The target was a putative NAD(P)H nitroreductase from Flavobacteriia.

Target sequence: MQTLLQKIQQRRSIFPKDYTGDAVSSEHMDQILEAARWAPTHKKTQPWKYKVFQGNGLKQLGDFMTAQFVKDSGKAESFKSRKLAEKMQQSSAVVLIFLNRQIKESLPEWEEVAAVSMSVQNMWLTAHDLGYGCYWSSPKSFAKMQEFEAIDLESNDQFLGFLYIGTVDSQPEELPKRKSVEEFVQFIN

Starting minibinder sequence: GVPLDDLLDQATDEDLDKFVRDNIDLFRAFYPDDMAAIMAAHGAGPGDPADELTDEIIDAIGFFLYDNRYDDFEQIMNDWVARQ

In silico complex, binder last:
Amino acid sequence: MQTLLQKIQQRRSIFPKDYTGDAVSSEHMDQILEAARWAPTHKKTQPWKYKVFQGNGLKQLGDFMTAQFVKDSGKAESFKSRKLAEKMQQSSAVVLIFLNRQIKESLPEWEEVAAVSMSVQNMWLTAHDLGYGCYWSSPKSFAKMQEFEAIDLESNDQFLGFLYIGTVDSQPEELPKRKSVEEFVQFIN
Amino acid sequence: GVPLDDLLDQATDEDLDKFVRDNIDLFRAFYPDDMAAIMAAHGAGPGDPADELTDEIIDAIGFFLYDNRYDDFEQIMNDWVARQ
């Protein structure tokens, strides 16, 4: 049984091209989403909002993204738009990540972005522990999610990208090189 | 290096167009049969002089690299970003 530290060390971005196309069970999805709610927040604002696409929902999401590309570019498709649609089809689930700003609490935006990021990391670690591949994609140019009729958004909801989740045959065993602790830590005694 | 999927997330369609144009001679040198096949399938013959890369050819090159030469694509794009 791995320690928590070992699980954190082993979690990797695993991209949709390496997914095997099977479903995430509803039991496992529930565990992943439960993990999301346990991130700490300043003033308990909990400024995250998630839209989860599975099964036919994945096709709906891909179709929306393709339609947005056509609308924005005037072109029928590009390499990027086709790969995006393929990623949706290759995935077992896709979670749209939103920052739901709690403006009345007057917190700096960075605090609420950090809270959502911790929430997403909780989901990622849980998906990894359950044996799934996972990847947070934050594309520079992506759809105006406010135009997506399939989802309910508030006017100040800010899209932070896609969390792809998929079944995999194996997870990478080799650890990537990381900066040593002394490069980013100073002790004060 | 930066993983390819992260690089592609940050690239616009215009960035990808420029990437292919900047590296086309490299692709012809490394993958001569595949480039010739792509050019022929989209109306350009092998060995044509500095022919215009159409959107269809650029897209086909992107798919070829992604589906068949993923690690090469990653390395070449990392090198290219560093030169920008």

All structures and binding effects described here were computed, and none was measured.

The first mutant carried D5W in helix 1 of the binder, and its modelled interface deteriorated sharply relative to the starting design. D5 had rested against target F15, whereas the mutant could not be placed reliably on the target. A bulky, uncharged ring may have been a poor substitute for the small acid.

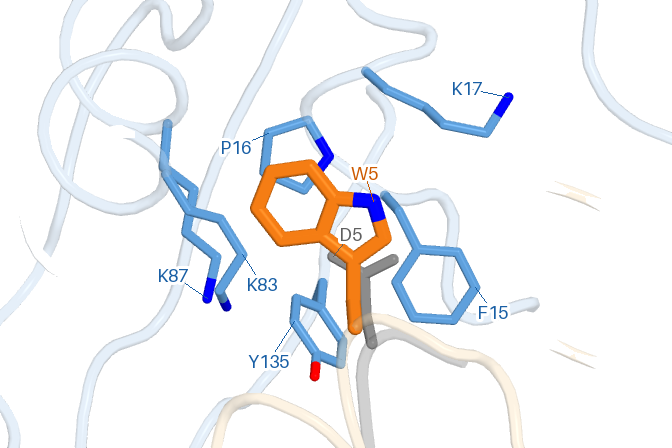
Binder edit D5W, with the old side chain in gray, the new one in orange, and target residues including F15, K17 and K87 in blue. Each close-up shows one of several predicted models, with close polar atoms joined by dashes; the discussion ignores those that don't recur across predictions.

Y66M, in helix 4, also caused a large deterioration of the modelled interface. The tyrosine had lain against target K17, F79 and K83, and with methionine no dependable binding mode was predicted. A flexible side chain probably supported these residues less well than a broad ring.

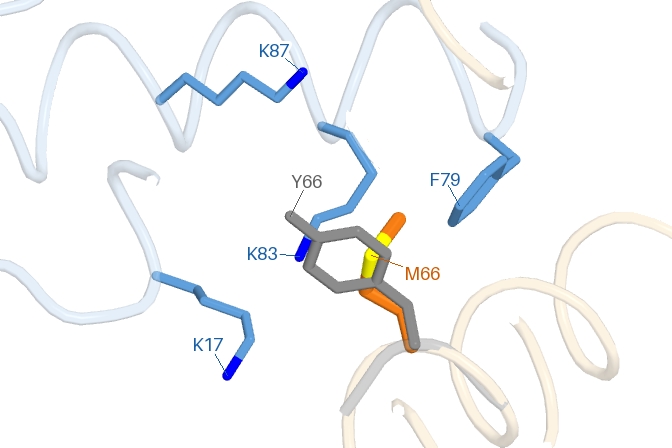
Y66M superimposed on the earlier design's pose, with target K17, F79, K83 and K87.

With F63V, in the same helix, the modelled interface was essentially unchanged. F63 had reached target F79, R82 and K83, while valine touched only F79. The hydrogen bond from binder D13 to target S78 and the contact of binder Y66 with target K17 also disappeared, apparently at little cost. The starting design remained the current lead.

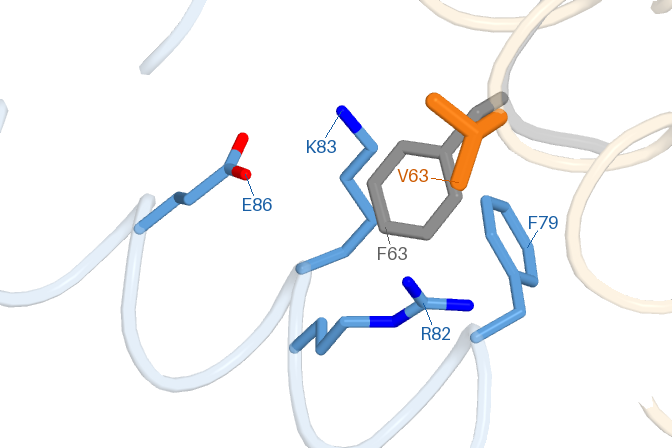
F63V beside target F79, R82, K83 and E86.

The helix 1 edit Q10T made the modelled interface deteriorate severely. Glutamine had formed a hydrogen bond to the backbone of target S138, and the mutant had no well-defined position. The shorter, branched threonine may have been unable to reach that backbone.

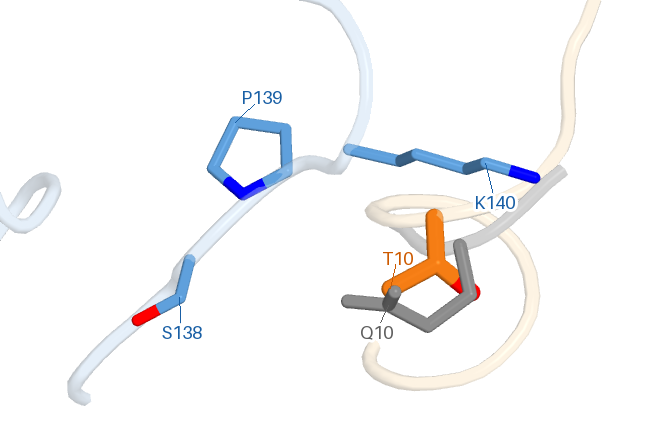
Q10T overlaid on the earlier design's pose, with target S138, P139 and K140.

When D5I was introduced, the modelled interface deteriorated greatly. The arrangement in which D5 met target F15 gave way to an uncertain one. As with tryptophan, a hydrophobic side chain did not appear to suit this position despite its aromatic neighbour.

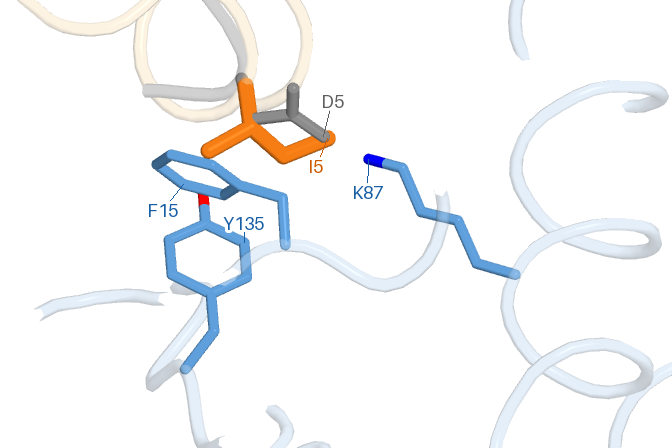
D5I placed on the earlier design's pose, with target F15, K87 and Y135.

Y70D, in helix 5, led to a steep deterioration of the modelled interface. Y70 had leaned on target K17. Aspartate can in principle pair with lysine, but no reliable complex emerged, suggesting that the reach and surface of the ring mattered more here than opposite charge.

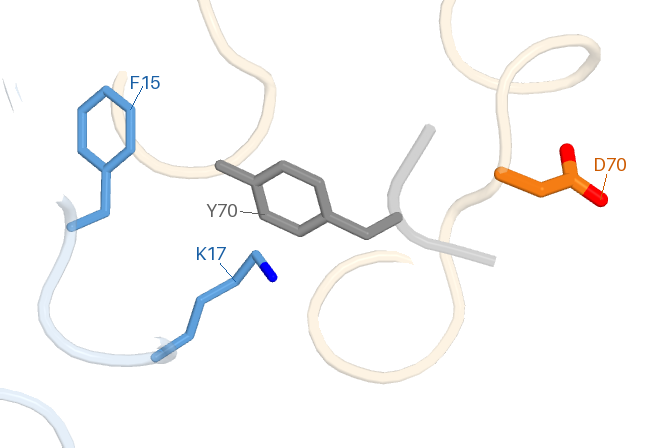
Y70D superimposed on the earlier design's pose, with target F15 and K17.

D13E, in helix 2, improved the modelled interface. Glutamate kept the hydrogen bond that aspartate had made to target S78 and also came to rest against target F69. Its extra methylene probably supplied the reach for both interactions. This mutant became the current lead.

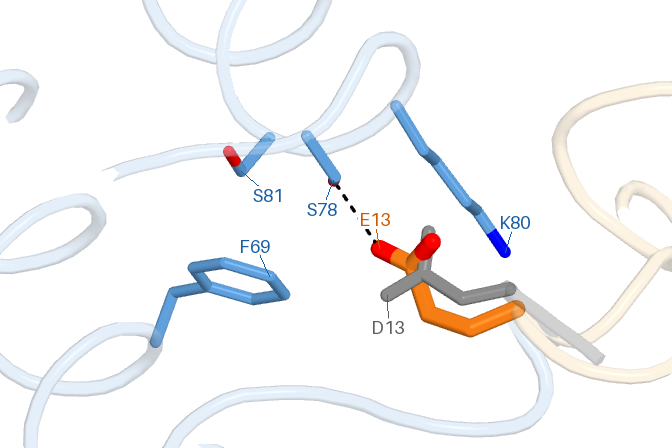
D13E with target F69, S78, K80 and S81.

The next mutant combined D9G in helix 1 with A11G in the following loop, and the modelled interface deteriorated sharply. D9 had formed a salt bridge with target K87 and hydrogen bonds with Y135 and S137, while the backbone of binder A11 had bonded to target K80. The mutant could not be positioned with confidence. Loss of the carboxylate and added backbone flexibility were both plausible causes, but the edits were not tested separately.

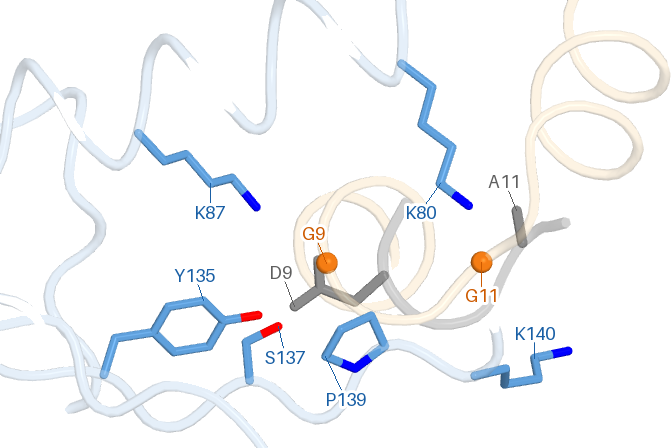
D9G and A11G with target residues including K80, K87, Y135 and S137.

Y66M was then made in the current lead, which carried E13, and the modelled interface deteriorated, though less severely than before. Methionine preserved the tyrosine's contacts with target F79 and K83. However, binder D55 lost its salt bridge to target K75, and binder D59 lost both its packing against target F79 and its hydrogen bond to that residue's backbone. New packing of binder D6 on target Y135 and a salt bridge from binder D67 to target R82 apparently did not compensate.

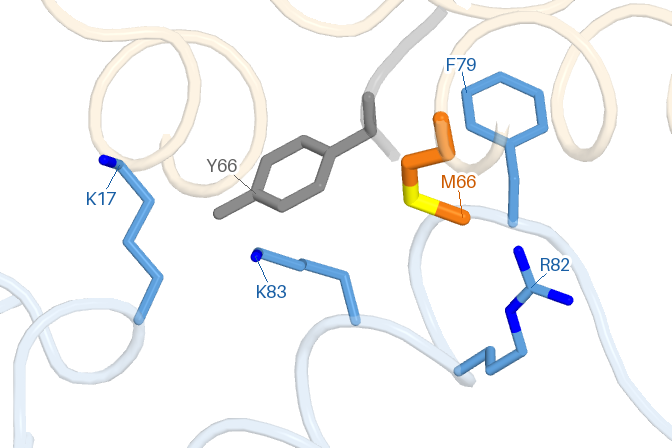
Y66M beside target K17, F79, R82 and K83.

Following F73I in helix 5, the modelled interface deteriorated greatly. F73 had only grazed target F79, so its direct contact did not explain why the mutant lacked a reliable placement. The ring may instead have helped to hold the binder's own helices together.

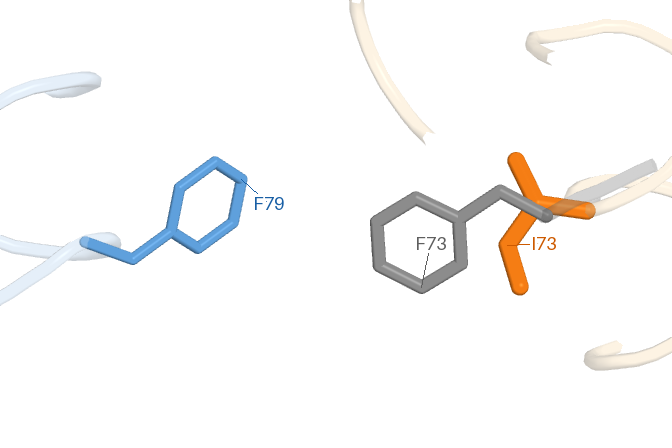
F73I and target F79.

With D6E in helix 1, the modelled interface improved, and the edit was carried forward alongside E13. Both acids lay against target F15, but glutamate gave up the hydrogen bond to target Y135, while binder D9 gained packing against that tyrosine. The longer side chain may have let helix 1 settle more favorably on this aromatic patch.

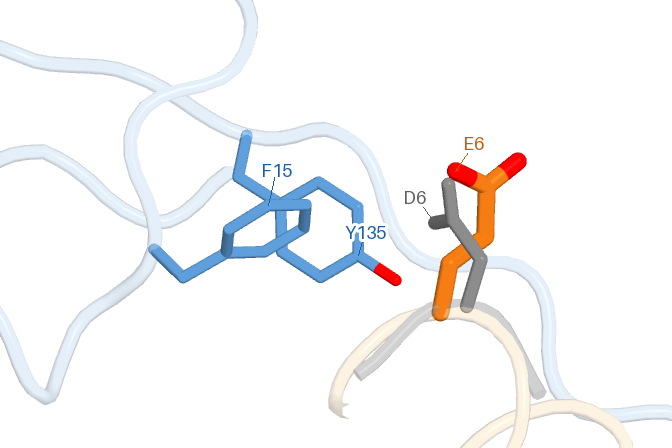
D6E with target F15 and Y135.

Pairing the loop edit A11M with D67S in helix 4 produced a large deterioration of the modelled interface. M11 retained the backbone hydrogen bond to target K80, but S67 made no lasting contact in place of the aspartate's salt bridge to target K83. Binder F63 also lost touch with K83, and target K75 exchanged its salt bridge with binder D55 for one with E13, leaving D55 merely packed against it. Disruption around K83 was a likely contributor, although neither edit was isolated.

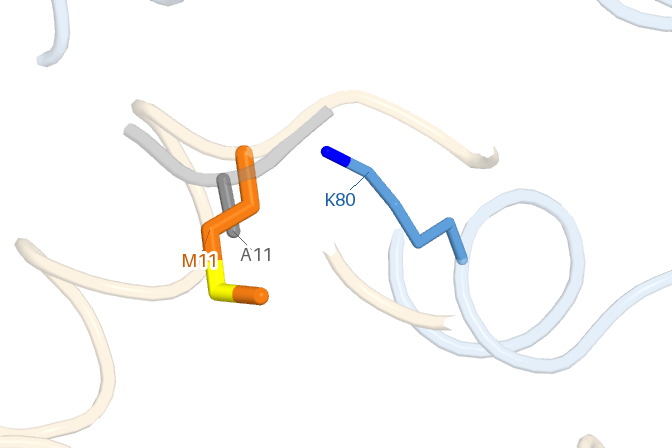
A11M beside target K80.

D9Y, in helix 1, made the modelled interface deteriorate severely. The aspartate had linked target K87, Y135 and S137, and no convincing complex was predicted with tyrosine. Together with the mutant containing D9G, this suggested that the polar site needed a compact, negatively charged group.

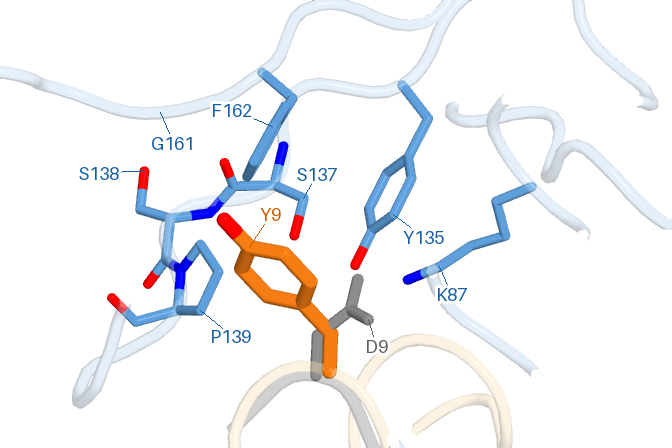
D9Y overlaid on the earlier design's pose, with target residues including K87, Y135 and S137.

A mutant carrying both D5E in helix 1 and D48I in a loop showed an improved modelled interface. E5 stayed against target F15 and added a salt bridge to target K87, whereas position 48 had no persistent target contact before or after. The contacts pointed to the longer acid as the cause, but a contribution from I48 could not be excluded. Both edits entered the current lead.

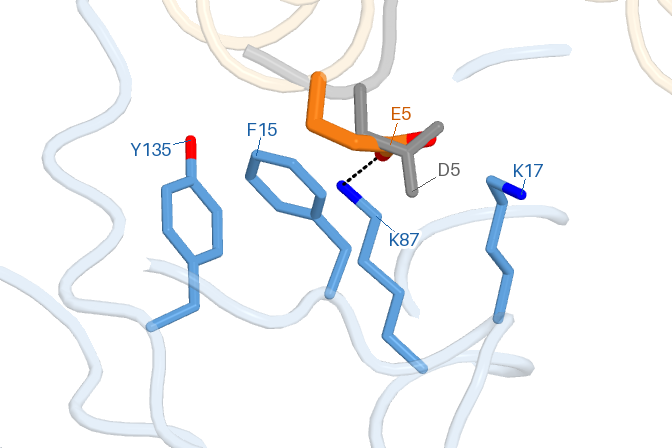
D5E with target F15, K17, K87 and Y135.

After T12Q, in the loop between helices 1 and 2, the modelled interface deteriorated. Threonine and glutamine alike only brushed target K80, K140 and S141. Elsewhere, binder D55 gained packing against target K75, and binder F73 lost its packing against target F79. These shifts offered no clear explanation.

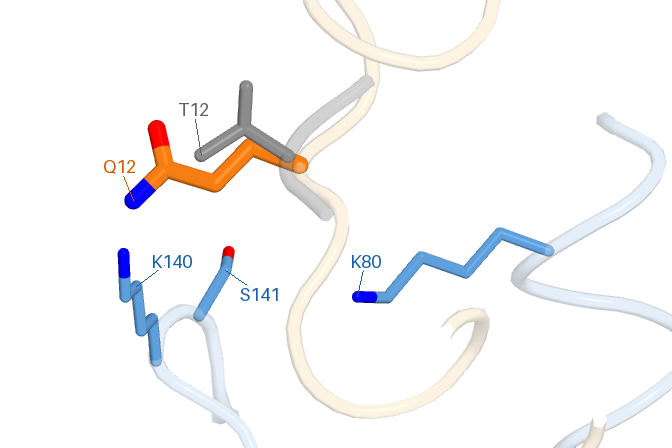
T12Q near target K80, K140 and S141.

L16T, in helix 2, likewise caused the modelled interface to deteriorate. Leucine had pressed against target K80, which threonine scarcely reached. Lysine has a long hydrocarbon stem, and the larger, nonpolar leucine probably covered it better.

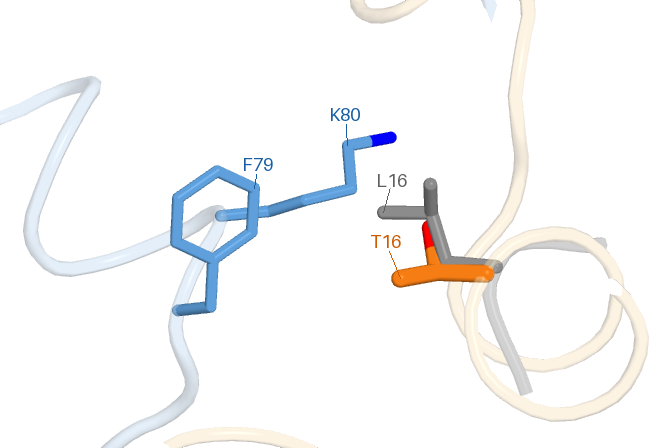
L16T with target F79 and K80.

G62L added a side chain to helix 4 and improved the modelled interface. Glycine had made only marginal contact with target F79, whereas leucine sat against it. Binder E5 also gained contact with target K17, and the backbone of binder D9 formed a hydrogen bond to target K80, although binder F73 no longer packed against F79. Leucine probably filled an open space and may also have steadied the helix. The mutant became the current lead.

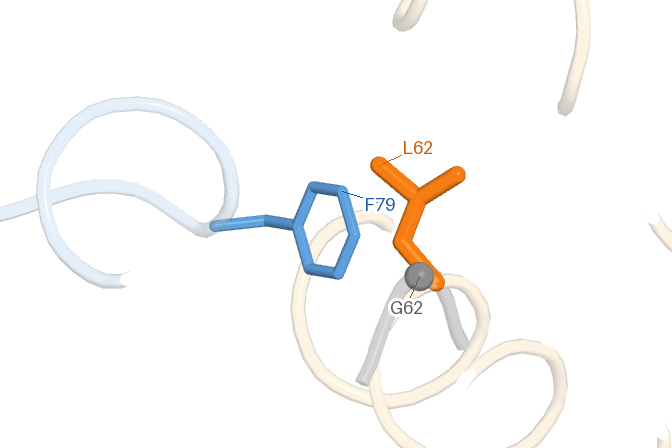
G62L and target F79.

On introduction of E5Y in helix 1, the modelled interface deteriorated. Glutamate had rested on target F15 and K17, and tyrosine extended this footprint to P16, K87 and Y135. The wider contact did not pay off, which, with D5W and D5I, suggested that an acid suited this lysine-flanked site better than uncharged bulk.

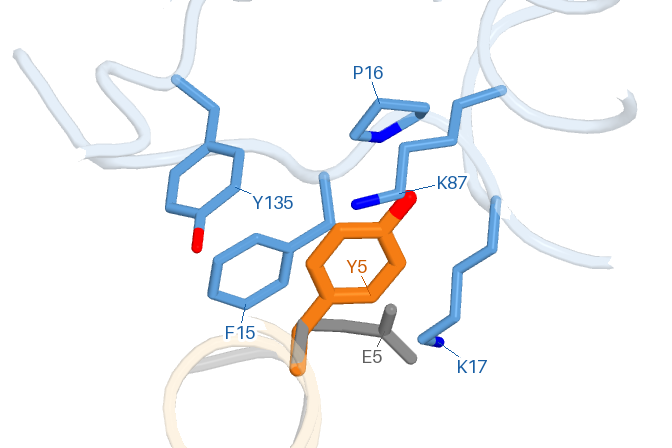
E5Y with target F15, P16, K17, K87 and Y135.

The best design overall carried D5E, D6E, D13E, D48I and G62L. Its modelled interface was greatly improved over that of the starting design and was predicted with confidence.

Final sequence: GVPLEELLDQATEEDLDKFVRDNIDLFRAFYPDDMAAIMAAHGAGPGIPADELTDEIIDAILFFLYDNRYDDFEQIMNDWVARQ

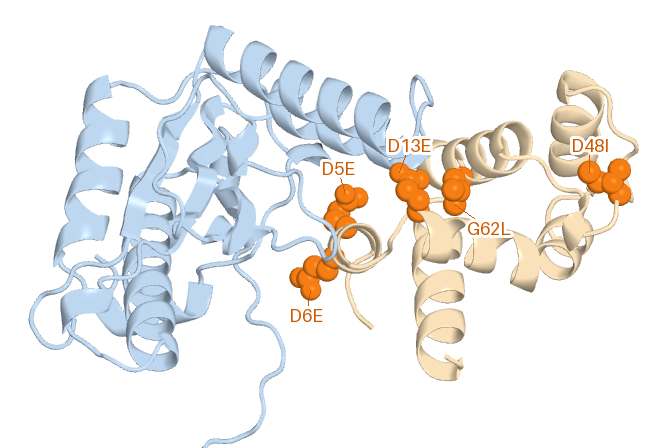
The whole final complex, with the target in pale blue, the binder in pale orange, and side chains that differ from the start as orange spheres.

Taken together, the predictions favored a binder that offered acidic and polar groups from helix 1 and nonpolar surface from helix 4. In helix 1, they favored glutamates at positions 5 and 6 against target F15, aspartate at 9 to engage target K87, Y135 and S137, and glutamine at 10 to reach the backbone of target S138. In helix 2, glutamate at 13 suited target F69 and S78, and leucine at 16 suited target K80.

Around target F79, the preferred binder surface comprised L8, L62, Y66 and a nonpolar residue at 63, where valine served about as well as phenylalanine. Binder D59 bonded to the F79 backbone, binder D55 and D67 paired with target K75 and K83 respectively, and binder Y70 covered target K17.

The predictions argued against uncharged bulk at binder position 5, replacing D9, shortening Q10 or L16, placing glutamine at 12, and removing the aromatic rings at 66, 70 or 73. They also disfavored the paired edits D9G with A11G and A11M with D67S.